Q: An isoleucine near the end of a helix sits amid the target's binding site, with oily neighbours on one side and charged ones on the other. The target is a BON domain-containing protein from Streptomyces, possibly just one domain of it.

Its sequence is: MIGDHGVLTGIVSRSDLLETFVRSDVEIRGEVERDVLGRILGLEKGTVAVEVREGAVTLRGPVPDPRLVPVAVGLCQGVEGVVAVDAHLAAVRAD

The starting 63-residue minibinder is: SEAARRKAEKYLNSSDPEDRAIGRFILEIIAGGMSWLAEPIGDMSPEQLRDLYEFMERRRNFQ

Predicted structure:
């Protein structure tokens, strides 16, 4: 039962807690970009800018349908590690 | 959400059991009052709906 209690692992133990408690902003951003914006909403990569900072997601850019705004917000709120969603999305018709 | 209900009926009539599960999923969204999701469902492609369904199912099962 050699665990994370040794003196040499003290900092590692704190790092393990932080990794478990705070999901990486890069991982959150990737899931939002890939799954929410790409697969579900059908937006091309780069159309909507995604920033993630300490679990706070910011979305900026055009969407082809204003109804996608609450969907984007609602689905992002469901991504593990997200604590806030701030959307600056504008409806822009594709013609 | 009339368009979403019509889409749910289409999926429920499919011979594919996975499609029927998606149809039931759409009805759950409507019955649960999630209008923000129910309204756009009418215009989603089959591929988008499947991805939405899988996304939501993973959360339901606490994966």
């Amino acid at each position: 039962m050699i665990g994370d209690h040794g003196v040499l692992t003290g900092i590692v133990s704190r790092s393990d807690l932080l990794e478990t408690f705070v999901r990486s902003d890069v991982e959150i951003r990737g899931e939002v970009e890939r799954d929410v914006l790409g697969r579900i909403l059908g937006l091309e990569k780069g159309t909507v800018a995604v920033e993630v900072r300490e679990g706070a997601v910011t979305l900026r850019g055009p969407v082809p349908d204003p109804r996608l705004v609450p969907v984007a917000v609602g689905l992002c709120q469901g991504v593990e590690g997200v604590v806030a969603v701030d959307a600056h999305l504008a409806a822009v018709r594709a013609d | 959400s009339e368009a979403a209900r019509r889409k749910a009926e289409k999926y429920l009539n499919s011979s594919d059991p996975e499609d029927r599960a998606i149809g039931r999923f759409i009805l759950e969204i409507i019955a649960g009052g999630m209008s923000w999701l129910a309204e756009p469902i009418g215009d989603m492609s089959p591929e988008q709906l499947r991805d939405l369904y899988e996304f939501m199912e993973r959360r339901r099962n606490f994966q």

How do they meet?

A: Every structure and binding effect here is a computed best guess, not a measurement. That isoleucine, target Ile40, meets Gln48, Leu52 and Phe55 of binder helix 4, while binder helix 3 covers the area around target Val71. Each mutant is built on the current lead, the best design so far, and compared with it.

Q: Binder Glu39, in helix 3, only grazes target Arg67. True or false: p.Glu39Ala would outperform the starting design.

A: False, it is predicted to underperform. Alanine still grazes target Arg67, but binder Gln48 stops resting against target Ile40. Removing a negative charge near an arginine may cost something, though the contacts leave the cause unclear.

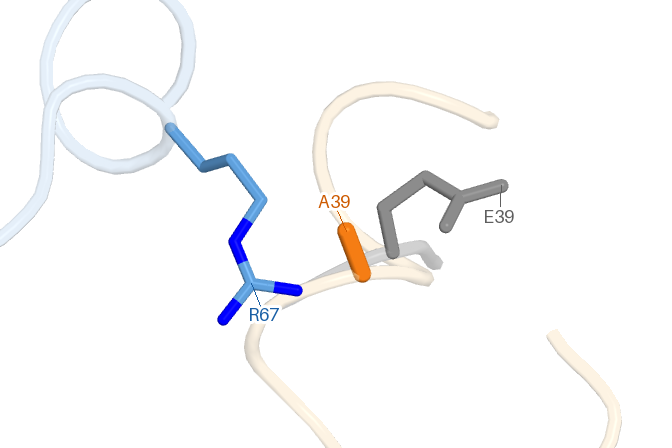
The p.Glu39Ala mutation near target Arg67, with the old side chain gray, the new one orange and target residues blue. In every panel, a dashed line is a polar contact in that particular model; only those that persist from model to model count as bonds in the text.

Q: Binder Gln48 lies against target Ile40 and hydrogen-bonds to its backbone, while binder Glu54 has no steady partner. Does p.Gln48Leu/p.Glu54Arg help or hurt?

A: It hurts predicted binding badly, and no reliable complex emerges. Leucine's side chain cannot make that hydrogen bond, a plausible cause, although the arginine may contribute.

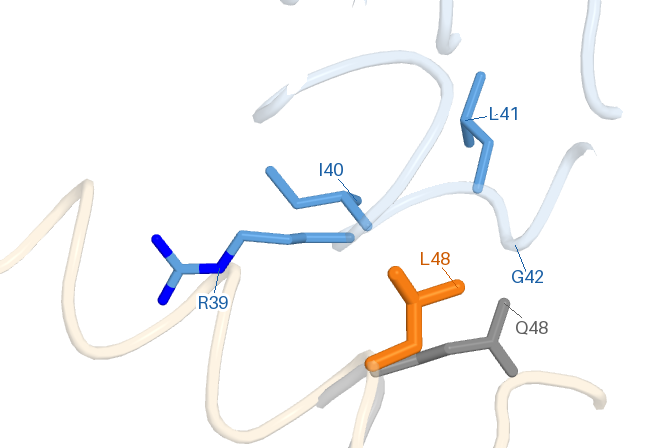
The p.Gln48Leu mutation by target Ile40 and Leu41, laid onto the earlier design's pose.

Q: Binder Trp36, in helix 3, covers target Pro70, Val71 and Gly74. Binder Asp51, in helix 4, forms a salt bridge with target Arg39. Imagine p.Trp36Pro/p.Asp51Arg. How would affinity compare?

A: Predicted affinity is far lower, with no trustworthy placement. Proline gives up a broad ring and can disturb a helix, while arginine brings positive charge toward target Arg39. Either could be responsible.

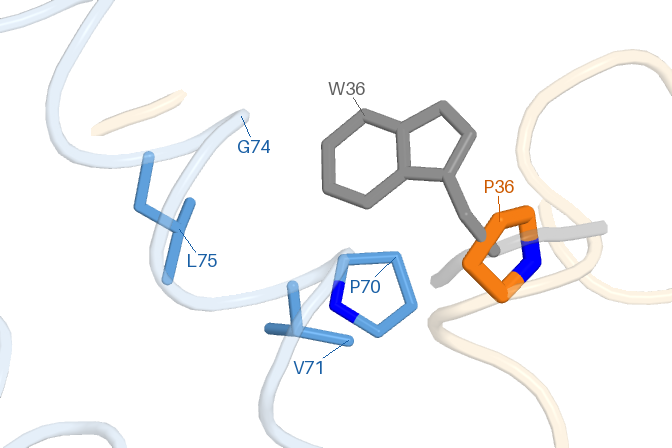
The p.Trp36Pro mutation by target Pro70, Val71 and Gly74.

Q: Binder Leu52 nestles against target Ile40 and Leu75. Suppose p.Trp36Phe/p.Leu52Asp changes it along with that same tryptophan. Is that an upgrade?

A: No, a steep predicted downgrade, and the docking becomes uncertain. Burying aspartate among hydrocarbon side chains is probably costly, so this says little about phenylalanine alone.

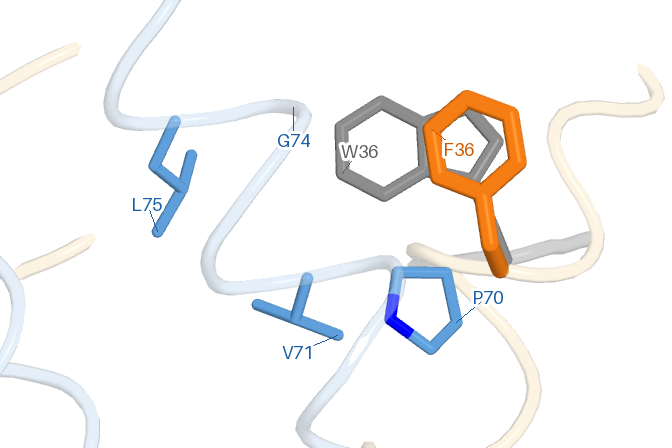
The p.Trp36Phe mutation by target Pro70, Val71 and Gly74, laid onto the earlier design's pose.

Q: Is p.Leu52Tyr, replacing only that leucine beside target Ile40 and Leu75, worse at binding?

A: Yes, far worse in the prediction, with no convincing binding mode. The space probably cannot accommodate a large, rigid ring tipped with a hydroxyl.

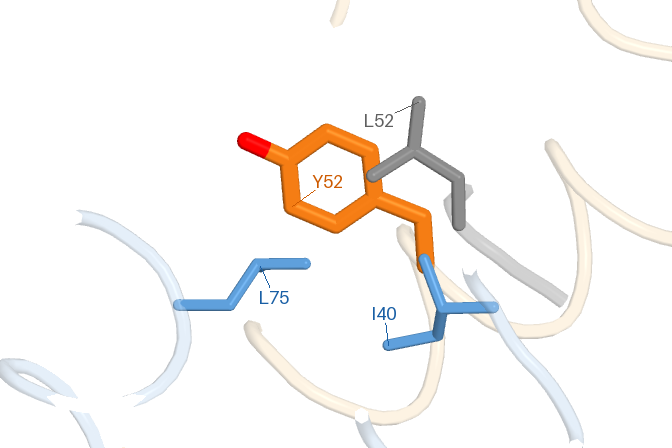
The p.Leu52Tyr mutation by target Ile40 and Leu75.

Q: Binder Asp51 both leans on target Arg39 and pairs with its charge. True or false: p.Asp51Ala would outperform the current lead.

A: True, it is predicted to, and it becomes the current lead. Alanine touches target Arg39 and also Ile40. A methyl group probably suits this partly oily edge better than a carboxylate, and alanine favors helices. Binder Glu54 now supplies a salt bridge to target Arg39.

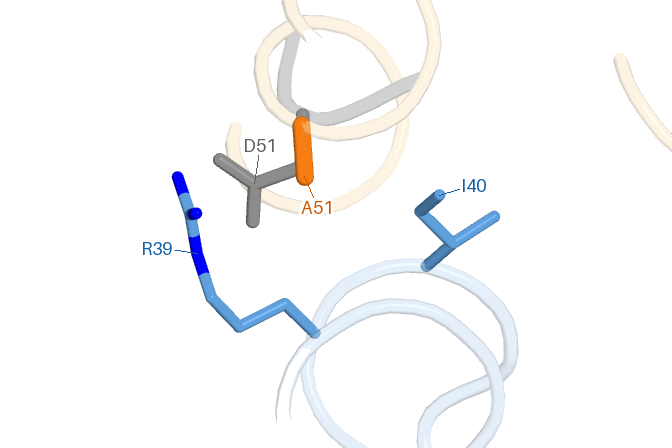
The p.Asp51Ala mutation by target Arg39 and Ile40.

Q: Binder Ala51 touches target Arg39 and Ile40, and binder Phe55 spans target Val36, Ile40, Leu75 and Val79. Does p.Ala51Ser/p.Phe55Leu help or hurt?

A: It hurts predicted binding. Serine keeps only target Arg39, leucine keeps only target Ile40, and binder Arg59 loses a salt bridge to target Glu31. Thinner hydrophobic coverage is the likely cost, and both mutations reduce it.

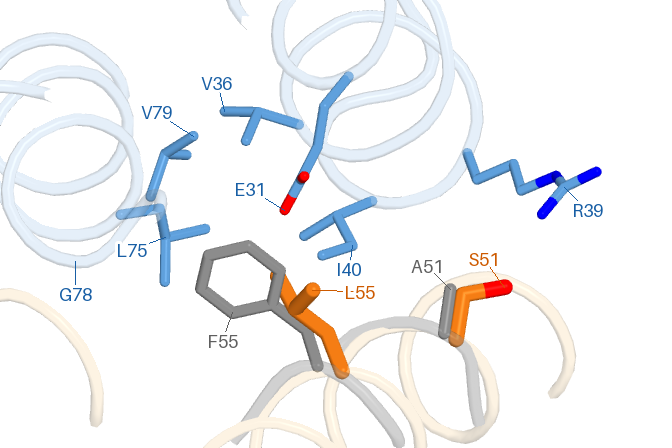
The p.Ala51Ser/p.Phe55Leu mutations by target Val36, Arg39, Ile40, Leu75 and Val79.

Q: Binder Glu47 just brushes target Arg39. Imagine p.Glu47Asp/p.Phe55Asn, which also replaces the ring on that hydrophobic patch. How would affinity compare?

A: It is predicted to be lower. Binder Asp47 has no steady partner. Binder Asn55 touches target Ile40 and hydrogen-bonds to target Asp35, while binder Arg59 loses its bond to the backbone of target Gly78. The new polar contact apparently cannot repay what is lost.

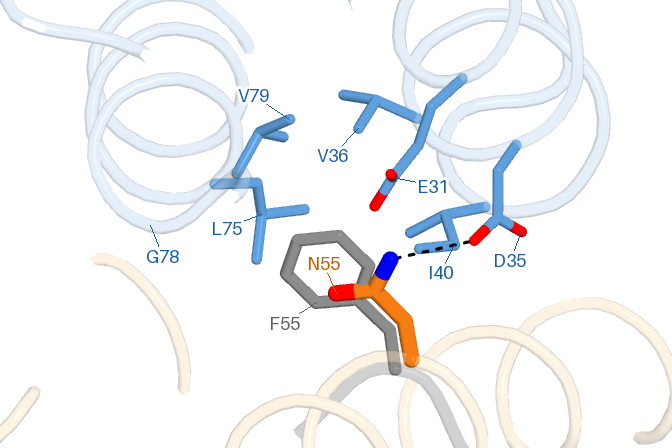
The p.Phe55Asn mutation by target Asp35, Val36, Ile40, Leu75 and Val79.

Q: Suppose p.Leu52Ile reshapes the binder leucine that meets target Ile40 and Leu75. Is that an upgrade?

A: No, a predicted downgrade. Isoleucine keeps target Ile40 but misses Leu75, and binder Gln48 no longer lies against target Ile40, although binder Arg58 gains a salt bridge to target Asp35. Isoleucine branches closer to the backbone than leucine, so shape seems to matter here as well as oiliness.

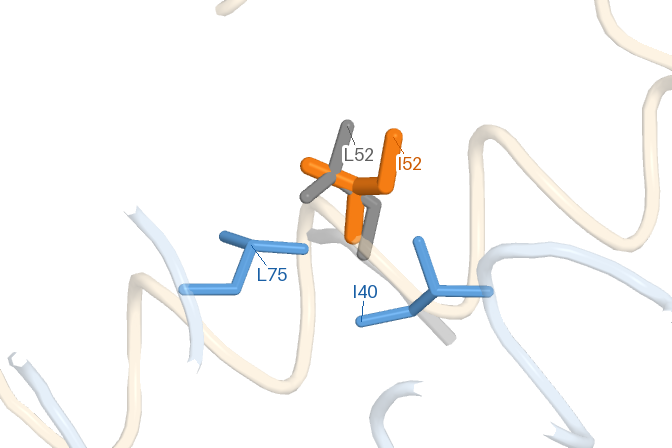
The p.Leu52Ile mutation by target Ile40 and Leu75.

Q: In the current lead, binder Pro40 touches target Val71, binder Gln48 bonds to the backbone of target Ile40 and Leu41, and binder Ala51 meets target Arg39 and Ile40. Is p.Pro40Met/p.Gln48Ser/p.Ala51Tyr worse?

A: Yes, predicted binding is much worse, and no dependable arrangement appears. Serine may be too short to reach the backbone and tyrosine too bulky, but the mutations cannot be judged separately.

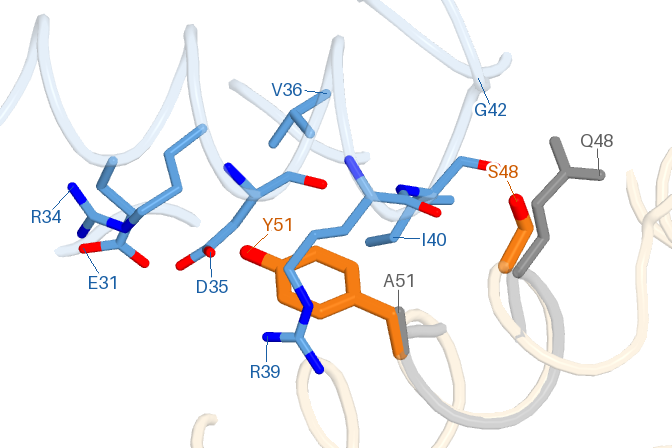
The p.Gln48Ser/p.Ala51Tyr mutations by target Arg39 and Ile40, laid onto the earlier design's pose.

Q: Binder Phe62, at the end of helix 4, has no steady target contact. True or false: p.Phe62Asn would outperform the current lead.

A: False, they are predicted to roughly tie, so it is not kept. Asparagine skims target Glu80, and binder Arg58 gains the salt bridge to target Asp35. These peripheral changes seem to add little overall.

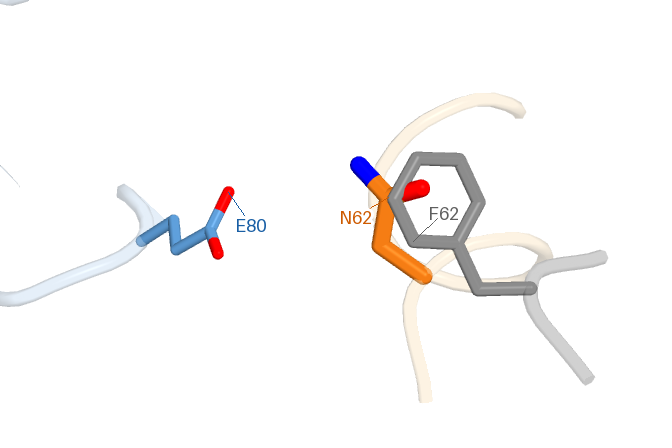
The p.Phe62Asn mutation near target Glu80.

Q: Binder Ala51 and Phe55 both lie against target Ile40, with the ring extending to Val36, Leu75 and Val79. Does p.Ala51Leu/p.Phe55Asn help or hurt?

A: It hurts severely in the prediction, leaving the binder's position unresolved. Asparagine at 55 was less damaging in the mutant that kept Ala51, which suggests that leucine crowds this spot.

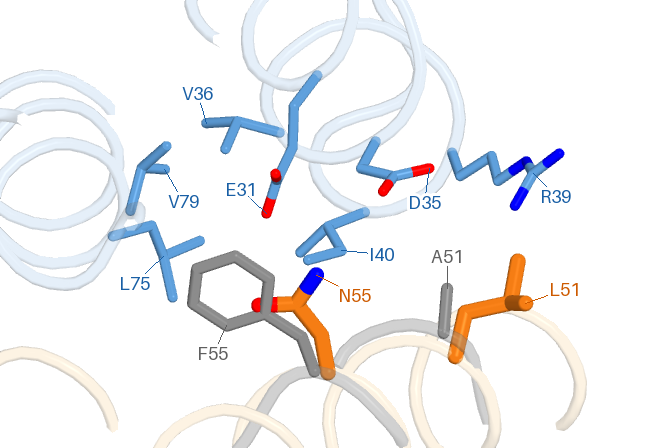
The p.Ala51Leu/p.Phe55Asn mutations by target Val36, Arg39, Ile40 and Leu75.

Q: Binder Glu54 pairs with target Arg39, next to binder Phe55 on its oily patch. Imagine p.Glu54Phe/p.Phe55Leu. How would affinity compare?

A: Lower affinity is predicted. Binder Phe54 finds no steady partner, and binder Leu55 reaches target Ile40 and Leu75 but misses Val36 and Val79. Shifting the ring one position along sacrifices both a salt bridge and coverage, and either may matter.

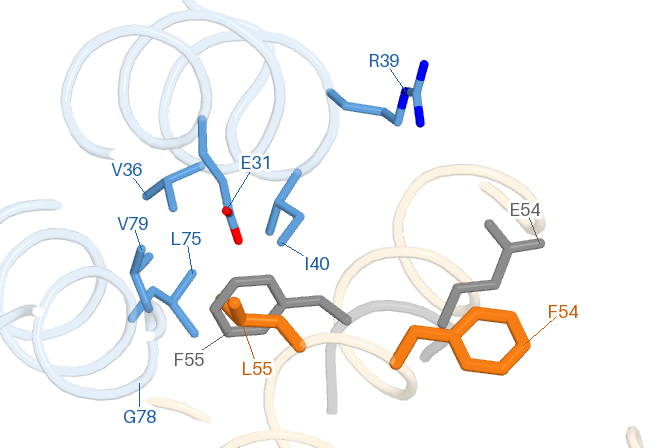
The p.Glu54Phe/p.Phe55Leu mutations by target Val36, Arg39, Ile40, Leu75 and Val79.

Q: Binder Glu2, in helix 1, has no steady target contact, and binder Pro40, in helix 3, rests on target Val71. Suppose p.Glu2Pro/p.Pro40Val is swapped in. Is that an upgrade?

A: Yes, a predicted upgrade, and both mutations enter the current lead. Binder Val40 keeps target Val71 and adds Arg67, while Pro2 makes no steady contact. Valine's wider contact and restored backbone NH make it the likelier contributor, though neither mutation is tested alone.

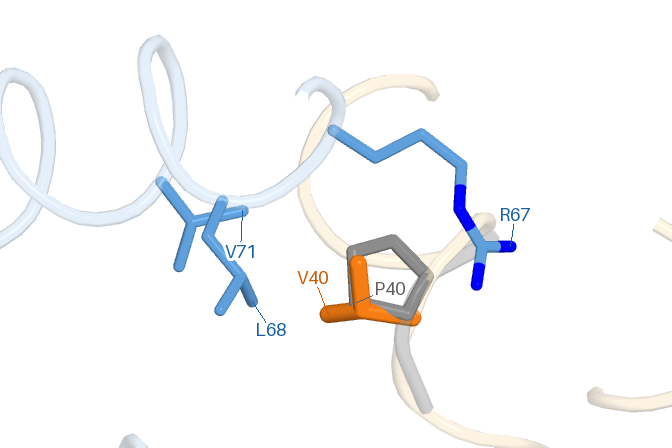
The p.Pro40Val mutation by target Arg67 and Val71.

Q: Binder Arg59 pairs with target Glu31 and bonds to the backbone of target Gly78. Binder Ser35 and Phe62 have no steady partners. Is p.Ser35Asp/p.Arg59Ala/p.Phe62Asn worse?

A: No, it is predicted to be better and becomes the current lead. Binder Asp35 has no steady contact, Ala59 grazes target Gly78, and Asn62 skims target Glu80. Binder Arg58 now bridges to target Glu31 and Asp35, perhaps making Arg59 unnecessary. Since p.Phe62Asn alone tied earlier, the gain may involve the other mutations, but the contacts do not settle it.

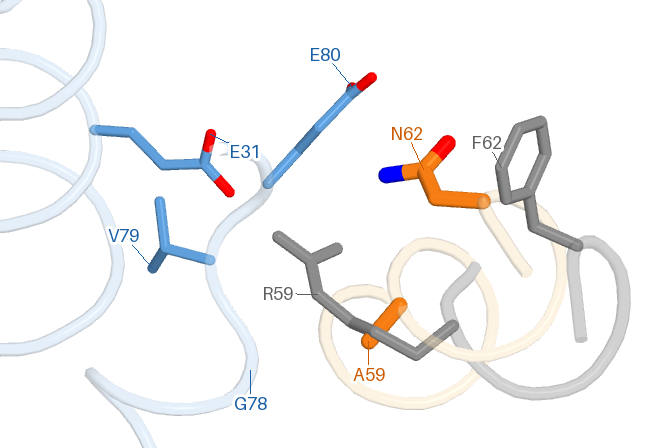
The p.Arg59Ala/p.Phe62Asn mutations by target Glu31, Gly78 and Glu80.

Q: Binder Glu39 now makes a backbone hydrogen bond to target Arg67, and binder Arg58 engages target Glu31 and Asp35. True or false: p.Glu39Lys/p.Arg58Glu would outperform the current lead.

A: False, it is predicted to fall far behind, with no credible docking. Each reversal puts like charges together, lysine near the target's arginine and glutamate near its acids, so repulsion at either spot could explain it.

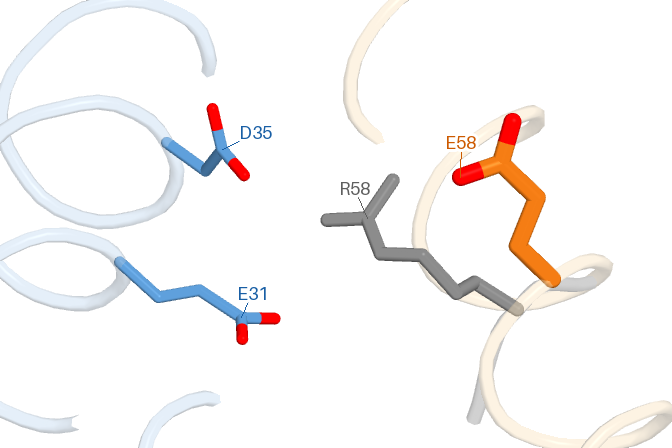
The p.Arg58Glu mutation by target Glu31 and Asp35, laid onto the earlier design's pose.

Q: Binder Glu39 has that backbone bond to target Arg67, and binder Met56, in helix 4, lightly touches target Leu75. Does p.Glu39Asn/p.Met56Phe help or hurt?

A: Neither, by prediction, so the current lead stays. Asparagine preserves the backbone bond, phenylalanine settles against target Leu75, and binder Asn62 gains a hydrogen bond to target Glu80. The gains may be minor, or offset by the lost negative charge.

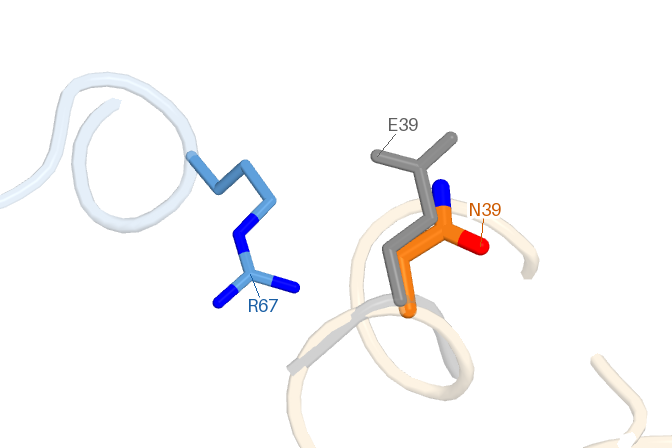
The p.Glu39Asn mutation by target Arg67.

Q: Binder Trp36 covers target Pro70, Val71 and Gly74, and binder Ala51 meets target Arg39 and Ile40. Binder Phe55 spans its usual patch plus target Gly78. Imagine p.Trp36Tyr/p.Ala51Leu/p.Phe55His. How would affinity compare?

A: It is predicted to be far lower. Tyrosine meets target Arg67 and Pro70, leucine keeps only target Arg39, and histidine bonds to the backbone of target Leu75 but misses Val36 and Gly78. Binder Leu37 picks up target Val71, yet binder Glu39 and Val40 lose target Arg67, and binder Gln48 no longer rests on target Ile40. The fit appears to loosen along both helices, with no single mutation clearly responsible.

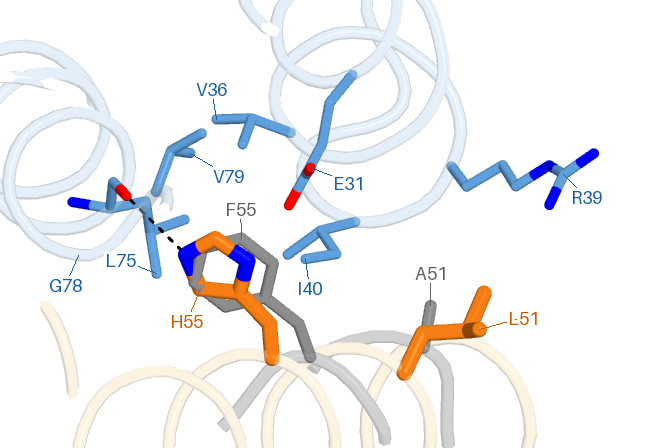
The p.Ala51Leu/p.Phe55His mutations by target Val36, Arg39, Ile40, Leu75 and Val79.

Q: Binder Gln48 lies against target Ile40 and bonds to its backbone. Suppose p.Gln48Leu is made alone. Is that an upgrade?

A: No, a large predicted downgrade. The binder docks differently, with the leucine over target Pro70 and Val71. The glutamine's hydrogen bond probably helps fix the binder's orientation, which hydrophobic contact alone does not.

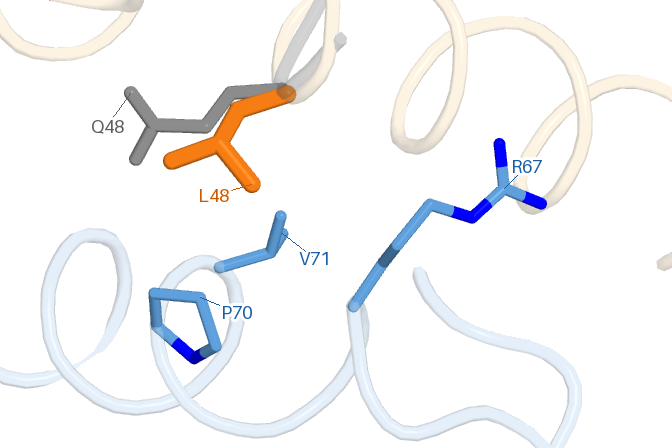
The p.Gln48Leu mutation by target Arg67, Pro70 and Val71, with the old binder laid onto the new pose.

Q: Which design comes out best overall?

A: The one carrying p.Glu2Pro/p.Ser35Asp/p.Pro40Val/p.Asp51Ala/p.Arg59Ala/p.Phe62Asn. It is predicted to bind far better than the start, with a confidently modelled interface.

Its sequence is: SPAARRKAEKYLNSSDPEDRAIGRFILEIIAGGMDWLAEVIGDMSPEQLRALYEFMERARNNQ

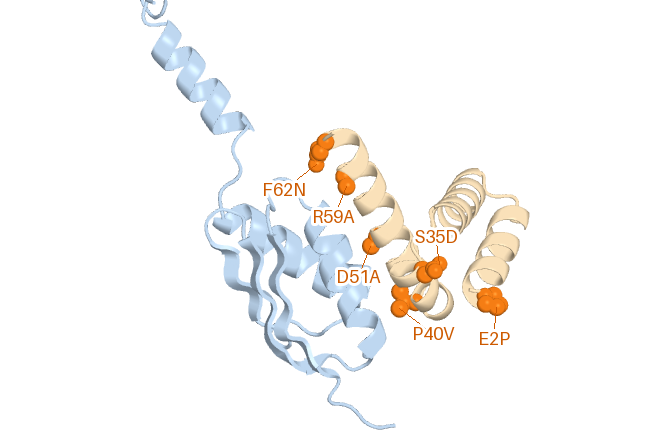
The whole final complex, with the target pale blue, the binder pale orange and side chains that differ from the start as orange spheres.

Q: What does this target want from a binder?

A: The predictions favor a close hydrophobic fit around target Ile40 and Leu75, with leucine at binder position 52, phenylalanine at 55 and a small alanine at 51. They favor glutamine at binder 48, bonding to the backbone of target Ile40. On binder helix 3, the best design covers target Val71 with Trp36 and Val40, although the tryptophan is never changed alone.

At the rim, they favor complementary charge, with binder Arg58 facing target Glu31 and Asp35, and binder Asp43 and Glu39 near target Arg67. Not every salt bridge needs keeping, since those of binder Asp51 and Arg59 disappear in improved mutants.

They disfavor replacing binder Gln48 or Leu52, even with isoleucine at 52. Mutants with bulk at binder 51, smaller or polar side chains at 55, or reversed charges at 39 and 58 also fare worse, though that evidence comes from combined mutations.